# A minibinder against a COQ10 START domain protein

A helical methionine stands out in this binding site, in a nonpolar patch bordered by a proline-rich loop. It belongs to the target, a coenzyme Q-binding protein COQ10 START domain-containing protein from Actinomycetota. Every structure and outcome here is a model's prediction, untested by experiment.

Target sequence: MTAILCSPRPRYASRMPVLSKTVEVTADAASIMAIVADIERYPEWNEGVKGAWVLARYDDGRPSQVRLDTAVQGIEGTYIHAVYYPGENQIQTVMQQGELFAKQEQLFSVVATGAASLLTVDMDVQVTMPVPEPMVKMLLNNVLEHLAENLKQRAEQLAAS

Starting binder, 72 residues: SEIVRKLRPPLEVMETLYEIFEEKGKKMHGAGGDKLAEYAPMMEYLKEVIEAIKEPLAKEEAADAAAQAANQ

The two are predicted to dock like this:
């Protein structure tokens, strides 16, 4: 970073817009939210998560703080996230501790559509490295697509059993 | 040192990203020619950043290792 500071601050990476992916899931909203809330089982279905632990819980038993060990295309990380429940069918994670990111937030939202549901996953990520924004966006879109598809497949698998 | 601790992990991630996108470029050359040309300047920028910090960082790591060995 310092080696290139002869000009105004570059616009790479630190200015990522919110990324979003919506998929239709043949499962009810409660079933999808139960999978998202069951953080210790993430390594069973979420390709990017190699380890997951609930560190704290709210009084109602829902996770409030978690540790995730991630590996995405050879990039490993350990992150502590706060977990919030802003609406009945919404679960939000906010990074409290971890390297490589200035900001890492995710929001899972589900809307019932009759026999199925629409799952939306939003990511708001800022990296600390001077990486061109389009490269970060491409990697994160891939992560987001895989996350949404993995969750869809898990939810539909469990609904069929 | 603090310099090594702060710079080595981001350098390794940037090198990994460079490799990922280099491989993507090879796969896109026939079908995504316009996208490949779009990414070439970004790849060059990332390579310049990697190279700009690589030698100074290696020197700091060597100095740290030499100092540690001398204290044993």
């Amino acid at each position: 970073m310092t080696a290139i500071l002869c000009s105004p601050r570059p616009r790479y990476a630190s200015r990522m817009p919110v990324l979003s992916k919506t998929v239709e899931v043949t499962a009810d909203a409660a079933s999808i939210m139960a999978i998202v809330a069951d953080i210790e089982r993430y390594p069973e279905w979420n390709e990017g998560v190699k380890g997951a632990w609930v560190l704290a819980r709210y009084d109602d038993g829902r996770p409030s703080q978690v540790r995730l060990d991630t590996a995405v295309q050879g990039i490993e990380g350990t992150y502590i996230h706060a977990v919030y429940y802003p609406g009945e069918n919404q679960i939000q994670t906010v990074m409290q501790q971890g390297e490589l990111f200035a900001k890492q937030e995710q929001l899972f939202s589900v809307v019932a559509t009759g026999a199925a549901s629409l799952l939306t996953v939003d990511m708001d990520v800022q990296v600390t490295m001077p990486v061109p924004e389009p490269m970060v966006k491409m990697l994160l879109n891939n992560v987001l697509e895989h996350l949404a598809e993995n969750l869809k497949q898990r939810a539909e698998q469990l609904a069929a059993s | 040192s603090e310099i090594v601790r702060k710079l080595r992990p981001p350098l390794e991630v940037m090198e990994t990203l460079y490799e990922i996108f280099e491989e993507k470029g090879k796969k896109m050359h026939g079908a995504g020619g316009d996208k490949l040309a779009e990414y070439a300047p970004m790849m060059e920028y990332l390579k310049e950043v990697i190279e700009a910090i690589k030698e100074p960082l290696a020197k700091e790591e060597a100095a740290d290792a030499a100092a540690q060995a001398a204290n044993q």

That methionine is target M135, initially met by F21 from the binder's first helix and by M42 and L46 from its second. The binder also covers the target loops at M129–P132 and Q73–I75. Each variant is built on the running best and compared with it.

## The aromatics around target M135

Y39W, in the binder's second helix, is predicted to bind more tightly and becomes the running best. Tyrosine touches only target M138, whereas tryptophan spans M135 and M138, its broader ring plausibly suiting these flexible, sulfur-bearing side chains. Binder F21 also gains target L139 and binder M43 gains M135, while binder L17 loses V131.

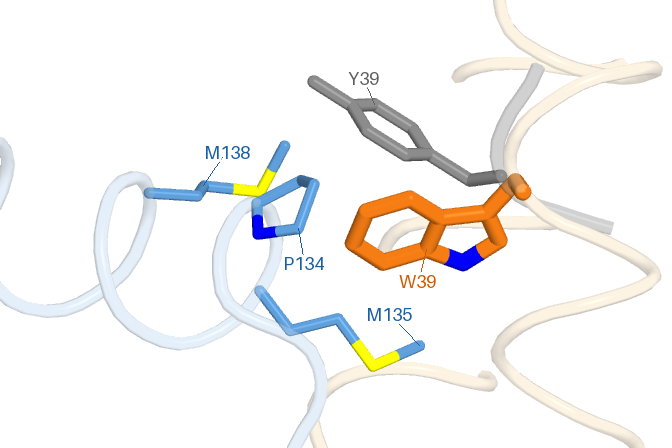
Y39W beside target P134, M135 and M138, with the old side chain gray, the new one orange and target residues blue. Only one of the repeated predictions is pictured each time, with dashes for its possible hydrogen bonds; the text follows the consensus of the predictions, so the two can differ.

F21Y, in the first helix, comes out behind in the prediction and is dropped. Phenylalanine lies against target M135 and L139, but the tyrosine variant cannot be placed reliably. The likely cost is burying a hydroxyl among side chains that offer it no good hydrogen bond.

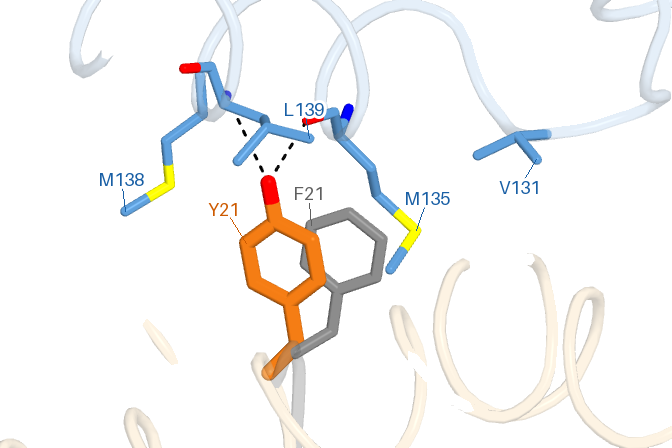
F21Y with target V131, M135, M138 and L139.

## The loops at target M129 and I75

Together, M14I and E48P are expected to reduce affinity sharply, and neither is kept. Binder M14 rests on target M129 and P130, binder E48 has no lasting partner, and the variant's binding mode is uncertain. Proline could disrupt the second helix, or branched isoleucine could fit the loop poorly; the two effects cannot be separated.

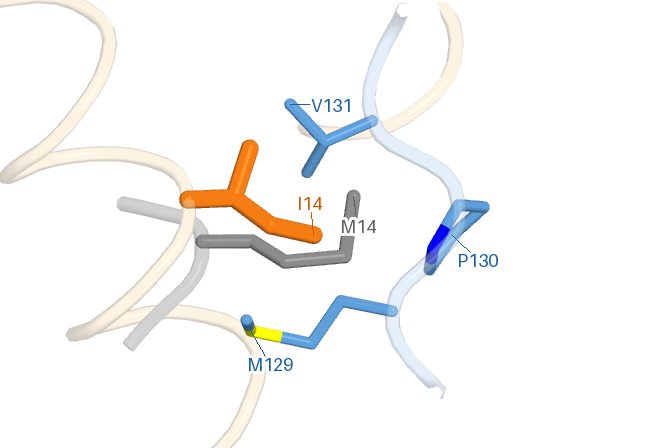
M14I with target M129, P130 and V131.

With M14Q alone, the modelled interface improves, and the swap carries forward. Glutamine preserves the contact with target M129 and replaces packing against P130 with a hydrogen bond to its backbone. Similar in reach to methionine, it probably succeeds because its amide finds an available carbonyl.

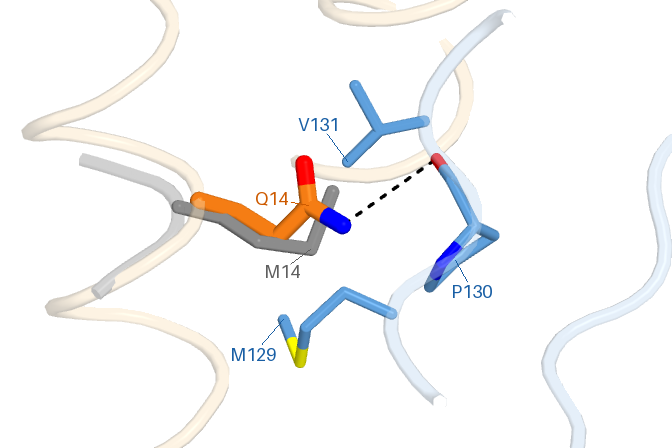
M14Q with target M129, P130 and V131.

The combination of P10M, T16M, E44Q and V49L falls far behind in the prediction and is discarded. Beforehand, binder P10 meets target M129, T16 meets I75 and V49 meets P130, while E44 has no steady contact. No dependable arrangement emerges afterward. Enlarging several contacting side chains may crowd the loops, but no single swap can be blamed.

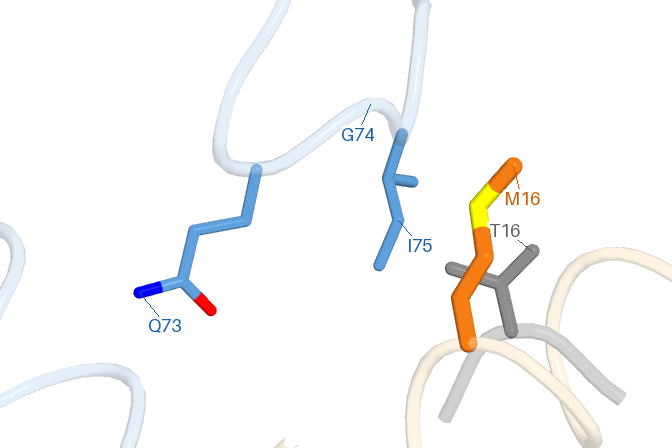
T16M with target Q73, G74 and I75.

## Along the binder's second helix

A52E is predicted to bind much more weakly, so alanine stays. It makes no persistent target contact, and the glutamate variant has no trustworthy placement, so contacts do not explain the loss. A longer, charged side chain may simply be hard to accommodate here.

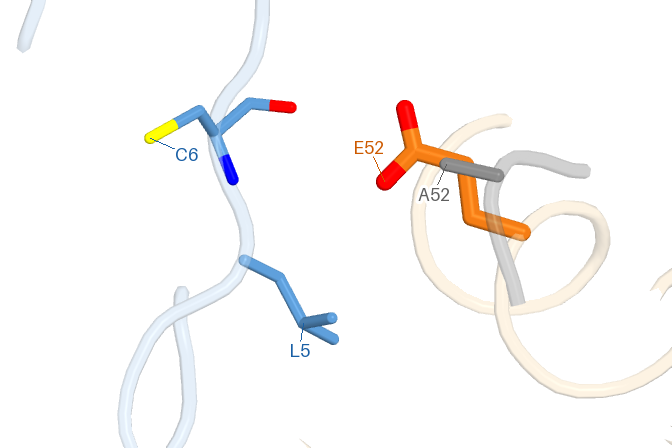
A52E near target L5 and C6, with the variant laid onto the earlier design's pose.

When K6Q, F21I, E44D and Y45E come together, the modelled interface deteriorates badly, and the running best stands. Binder F21 normally contacts target M135, and binder Y45 lies against Y12, P130 and P132; K6 and E44 have no regular partners. The variant's position is unresolved. Losing both aromatic rings is a reasonable suspect, although aspartate, a poor helix former, could contribute.

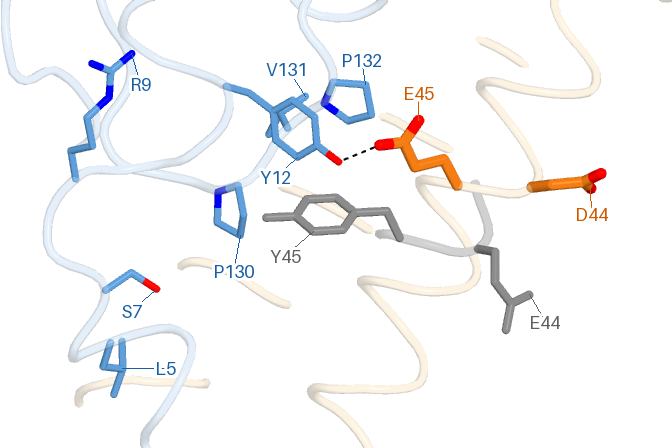
Y45E and E44D with target L5, S7, R9, Y12 and P130–P132.

W39F is expected to reduce affinity greatly, and tryptophan is retained. Its bridge across target M135 and M138 gives way to a complex that cannot be modelled with confidence. Since tyrosine also trails tryptophan, this position seems to need the larger ring system, beyond aromatic character alone.

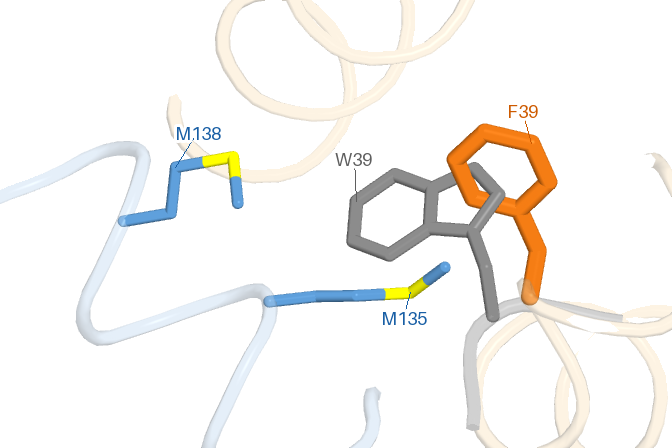
W39F beside target M135 and M138, with the variant laid onto the earlier design's pose.

## The first helix against the loops

A variant carrying P10L, Q14M, T16R and P56Q comes out ahead in the prediction, and all four swaps enter the running best. Binder L10 keeps proline's contact with target M129. The restored M14 gives up the hydrogen bond but touches M129, P130 and V131. Binder R16 stays against target I75 and adds a hydrogen bond to the Q73 backbone, while position 56 still has no steady partner. Elsewhere, binder F21 gains V131 and binder Y45 loses Y12.

Arginine suits such an edge, with a nonpolar stem and a hydrogen-bonding tip, and removing prolines may steady the helices. The credit belongs to the set, however: compared on its own, methionine at 14 trails glutamine.

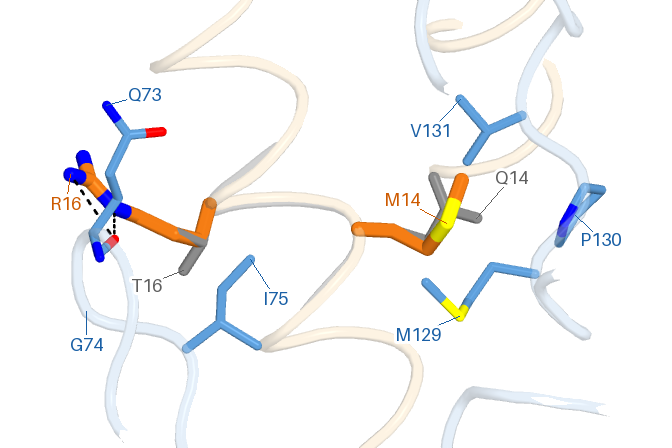
Q14M and T16R with target Q73–I75 and M129–V131.

V13I leaves predicted binding about the same and is not adopted. Valine touches target L100, and isoleucine reaches M129 as well. The extra contact apparently adds little, perhaps because binder L10 and M14 already cover that methionine.

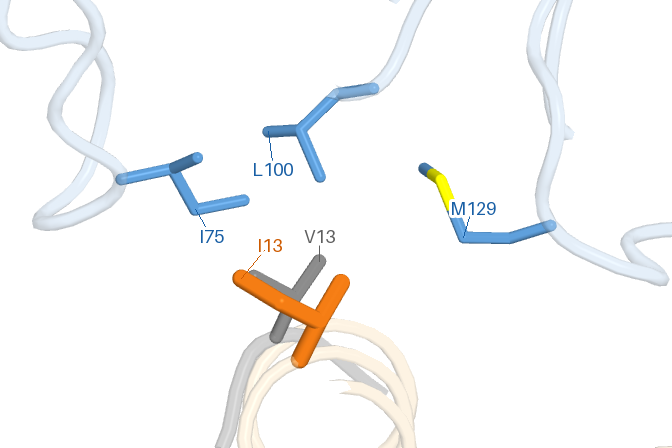
V13I with target I75, L100 and M129.

## The nonpolar center around target V131

L46I, in the second helix, comes out level in the prediction, so leucine remains. Both isomers contact target V131, P132 and M135, suggesting that the position of the branch matters little here.

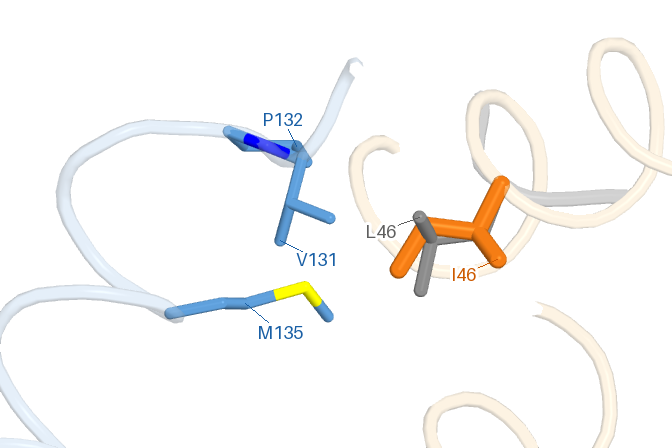
L46I beside target V131, P132 and M135, with the old binder laid onto the new pose.

Pairing M43L with L46V also makes little difference to expected affinity, and neither carries forward. Leucine at 43 maintains methionine's contact with target M135, while the shorter valine at 46 loses V131 and only grazes P132 and M135. This region appears tolerant, though one swap could be offsetting the other.

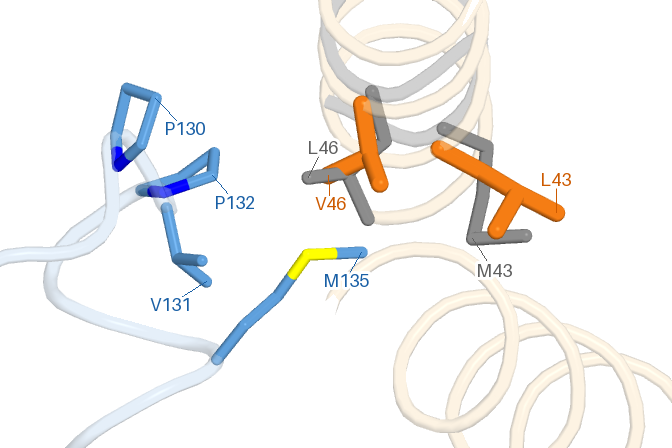
L46V and M43L with target P130, V131, P132 and M135.

L17F, in the first helix, is predicted to bind more weakly and is set aside. Leucine touches only target I75, whereas phenylalanine also reaches M129, V131 and L139. The added contacts do not account for the result; a rigid ring may be straining the surrounding packing.

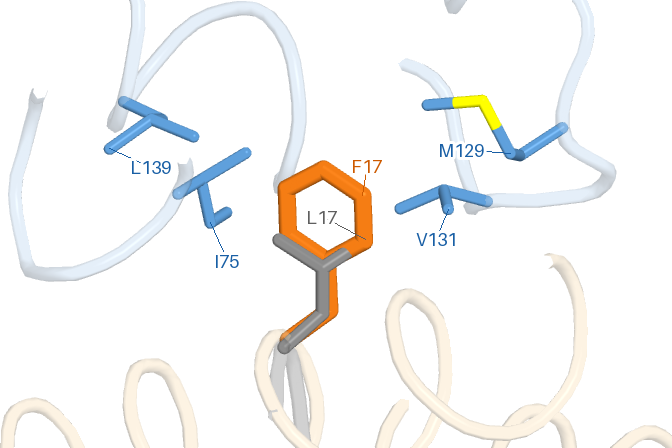
L17F among target I75, M129, V131 and L139, with the old binder laid onto the new pose.

With F21L, the modelled interface is about as good as before, and phenylalanine stays. Leucine keeps target M135 and L139 but loses V131, while binder K24 picks up L139. Taken with the tyrosine variant, this suggests that nonpolar bulk matters more than aromaticity at 21.

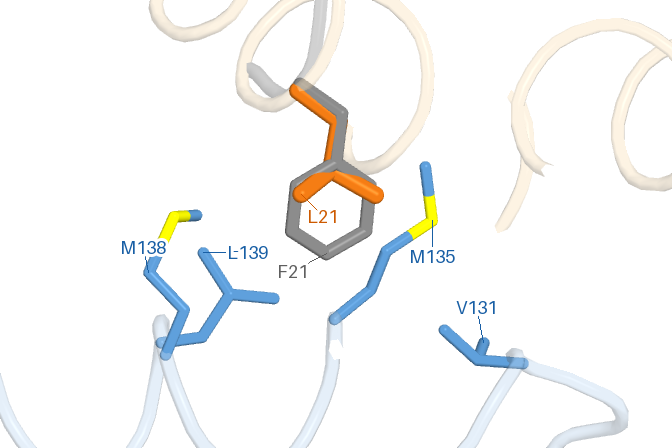
F21L beside target V131, M135, M138 and L139, with the old binder laid onto the new pose.

Combining F21V, W39M, M42L and V49R is expected to reduce affinity severely, leaving the running best unchanged. Binder position 21 trades target V131 for M138 while keeping M135 and L139. Positions 39 and 42 both lose M135, and arginine at 49 merely brushes P130, where valine sits against it. Target M129 also loses binder M14 and gains L17. Uncovering M135 and bringing charge to a nonpolar loop are both plausible causes, neither isolated here.

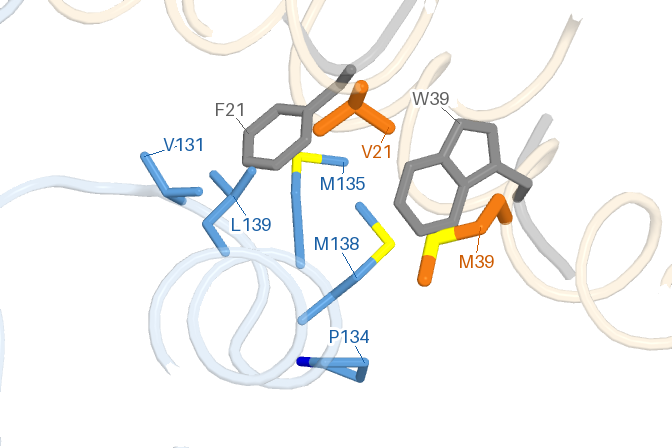
F21V and W39M with target V131, P134, M135, M138 and L139.

## The rim near target E76

P9R with P41D is expected to enhance affinity, and both swaps are kept. Neither proline has a steady target contact. The new arginine hydrogen-bonds to the backbone of target E76, while aspartate at 41 remains without a partner, and binder M42 and Y45 both gain target Y12. The hydrogen bond may help, as may more regular helices without the prolines, but their shares are unknown.

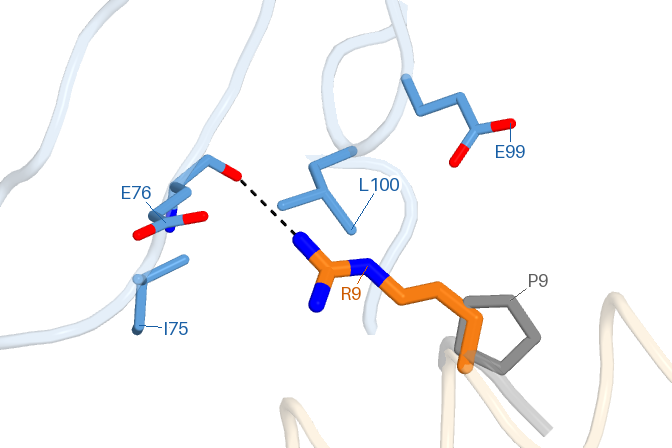
P9R near target I75, E76, E99 and L100, with the old binder laid onto the new pose.

## The whole interface

This last variant is the best overall, with a confidently modelled interface, and it comes out far ahead of the start in the prediction. It carries P9R, P10L, T16R, Y39W, P41D and P56Q.

Final binder: SEIVRKLRRLLEVMERLYEIFEEKGKKMHGAGGDKLAEWADMMEYLKEVIEAIKEQLAKEEAADAAAQAANQ

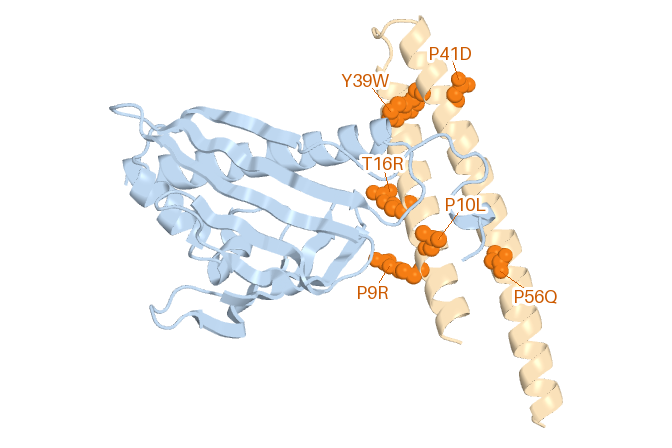
The final complex, with the target pale blue, the binder pale orange and side chains that differ from the start as orange spheres.

The predictions favor broad nonpolar cover over target M135, M138, L139 and the M129–P132 loop. On the binder, that means tryptophan at 39, phenylalanine or leucine at 21, and leucine over phenylalanine at 17. Binder M42, Y45 and V49 complete the surface, although they are changed only within combinations. Positions 13, 43 and 46 appear to accept similar nonpolar side chains.

Around that center, the favored designs offer hydrogen bonds to the target backbone: arginine at 9 to E76, arginine at 16 to Q73 and, in an earlier running best, glutamine at 14 to P130. They also carry fewer helical prolines. The predictions argue against a smaller ring at 39, a hydroxyl at 21 and glutamate at 52, and, less certainly, against proline at 48 or charge at 45 and 49.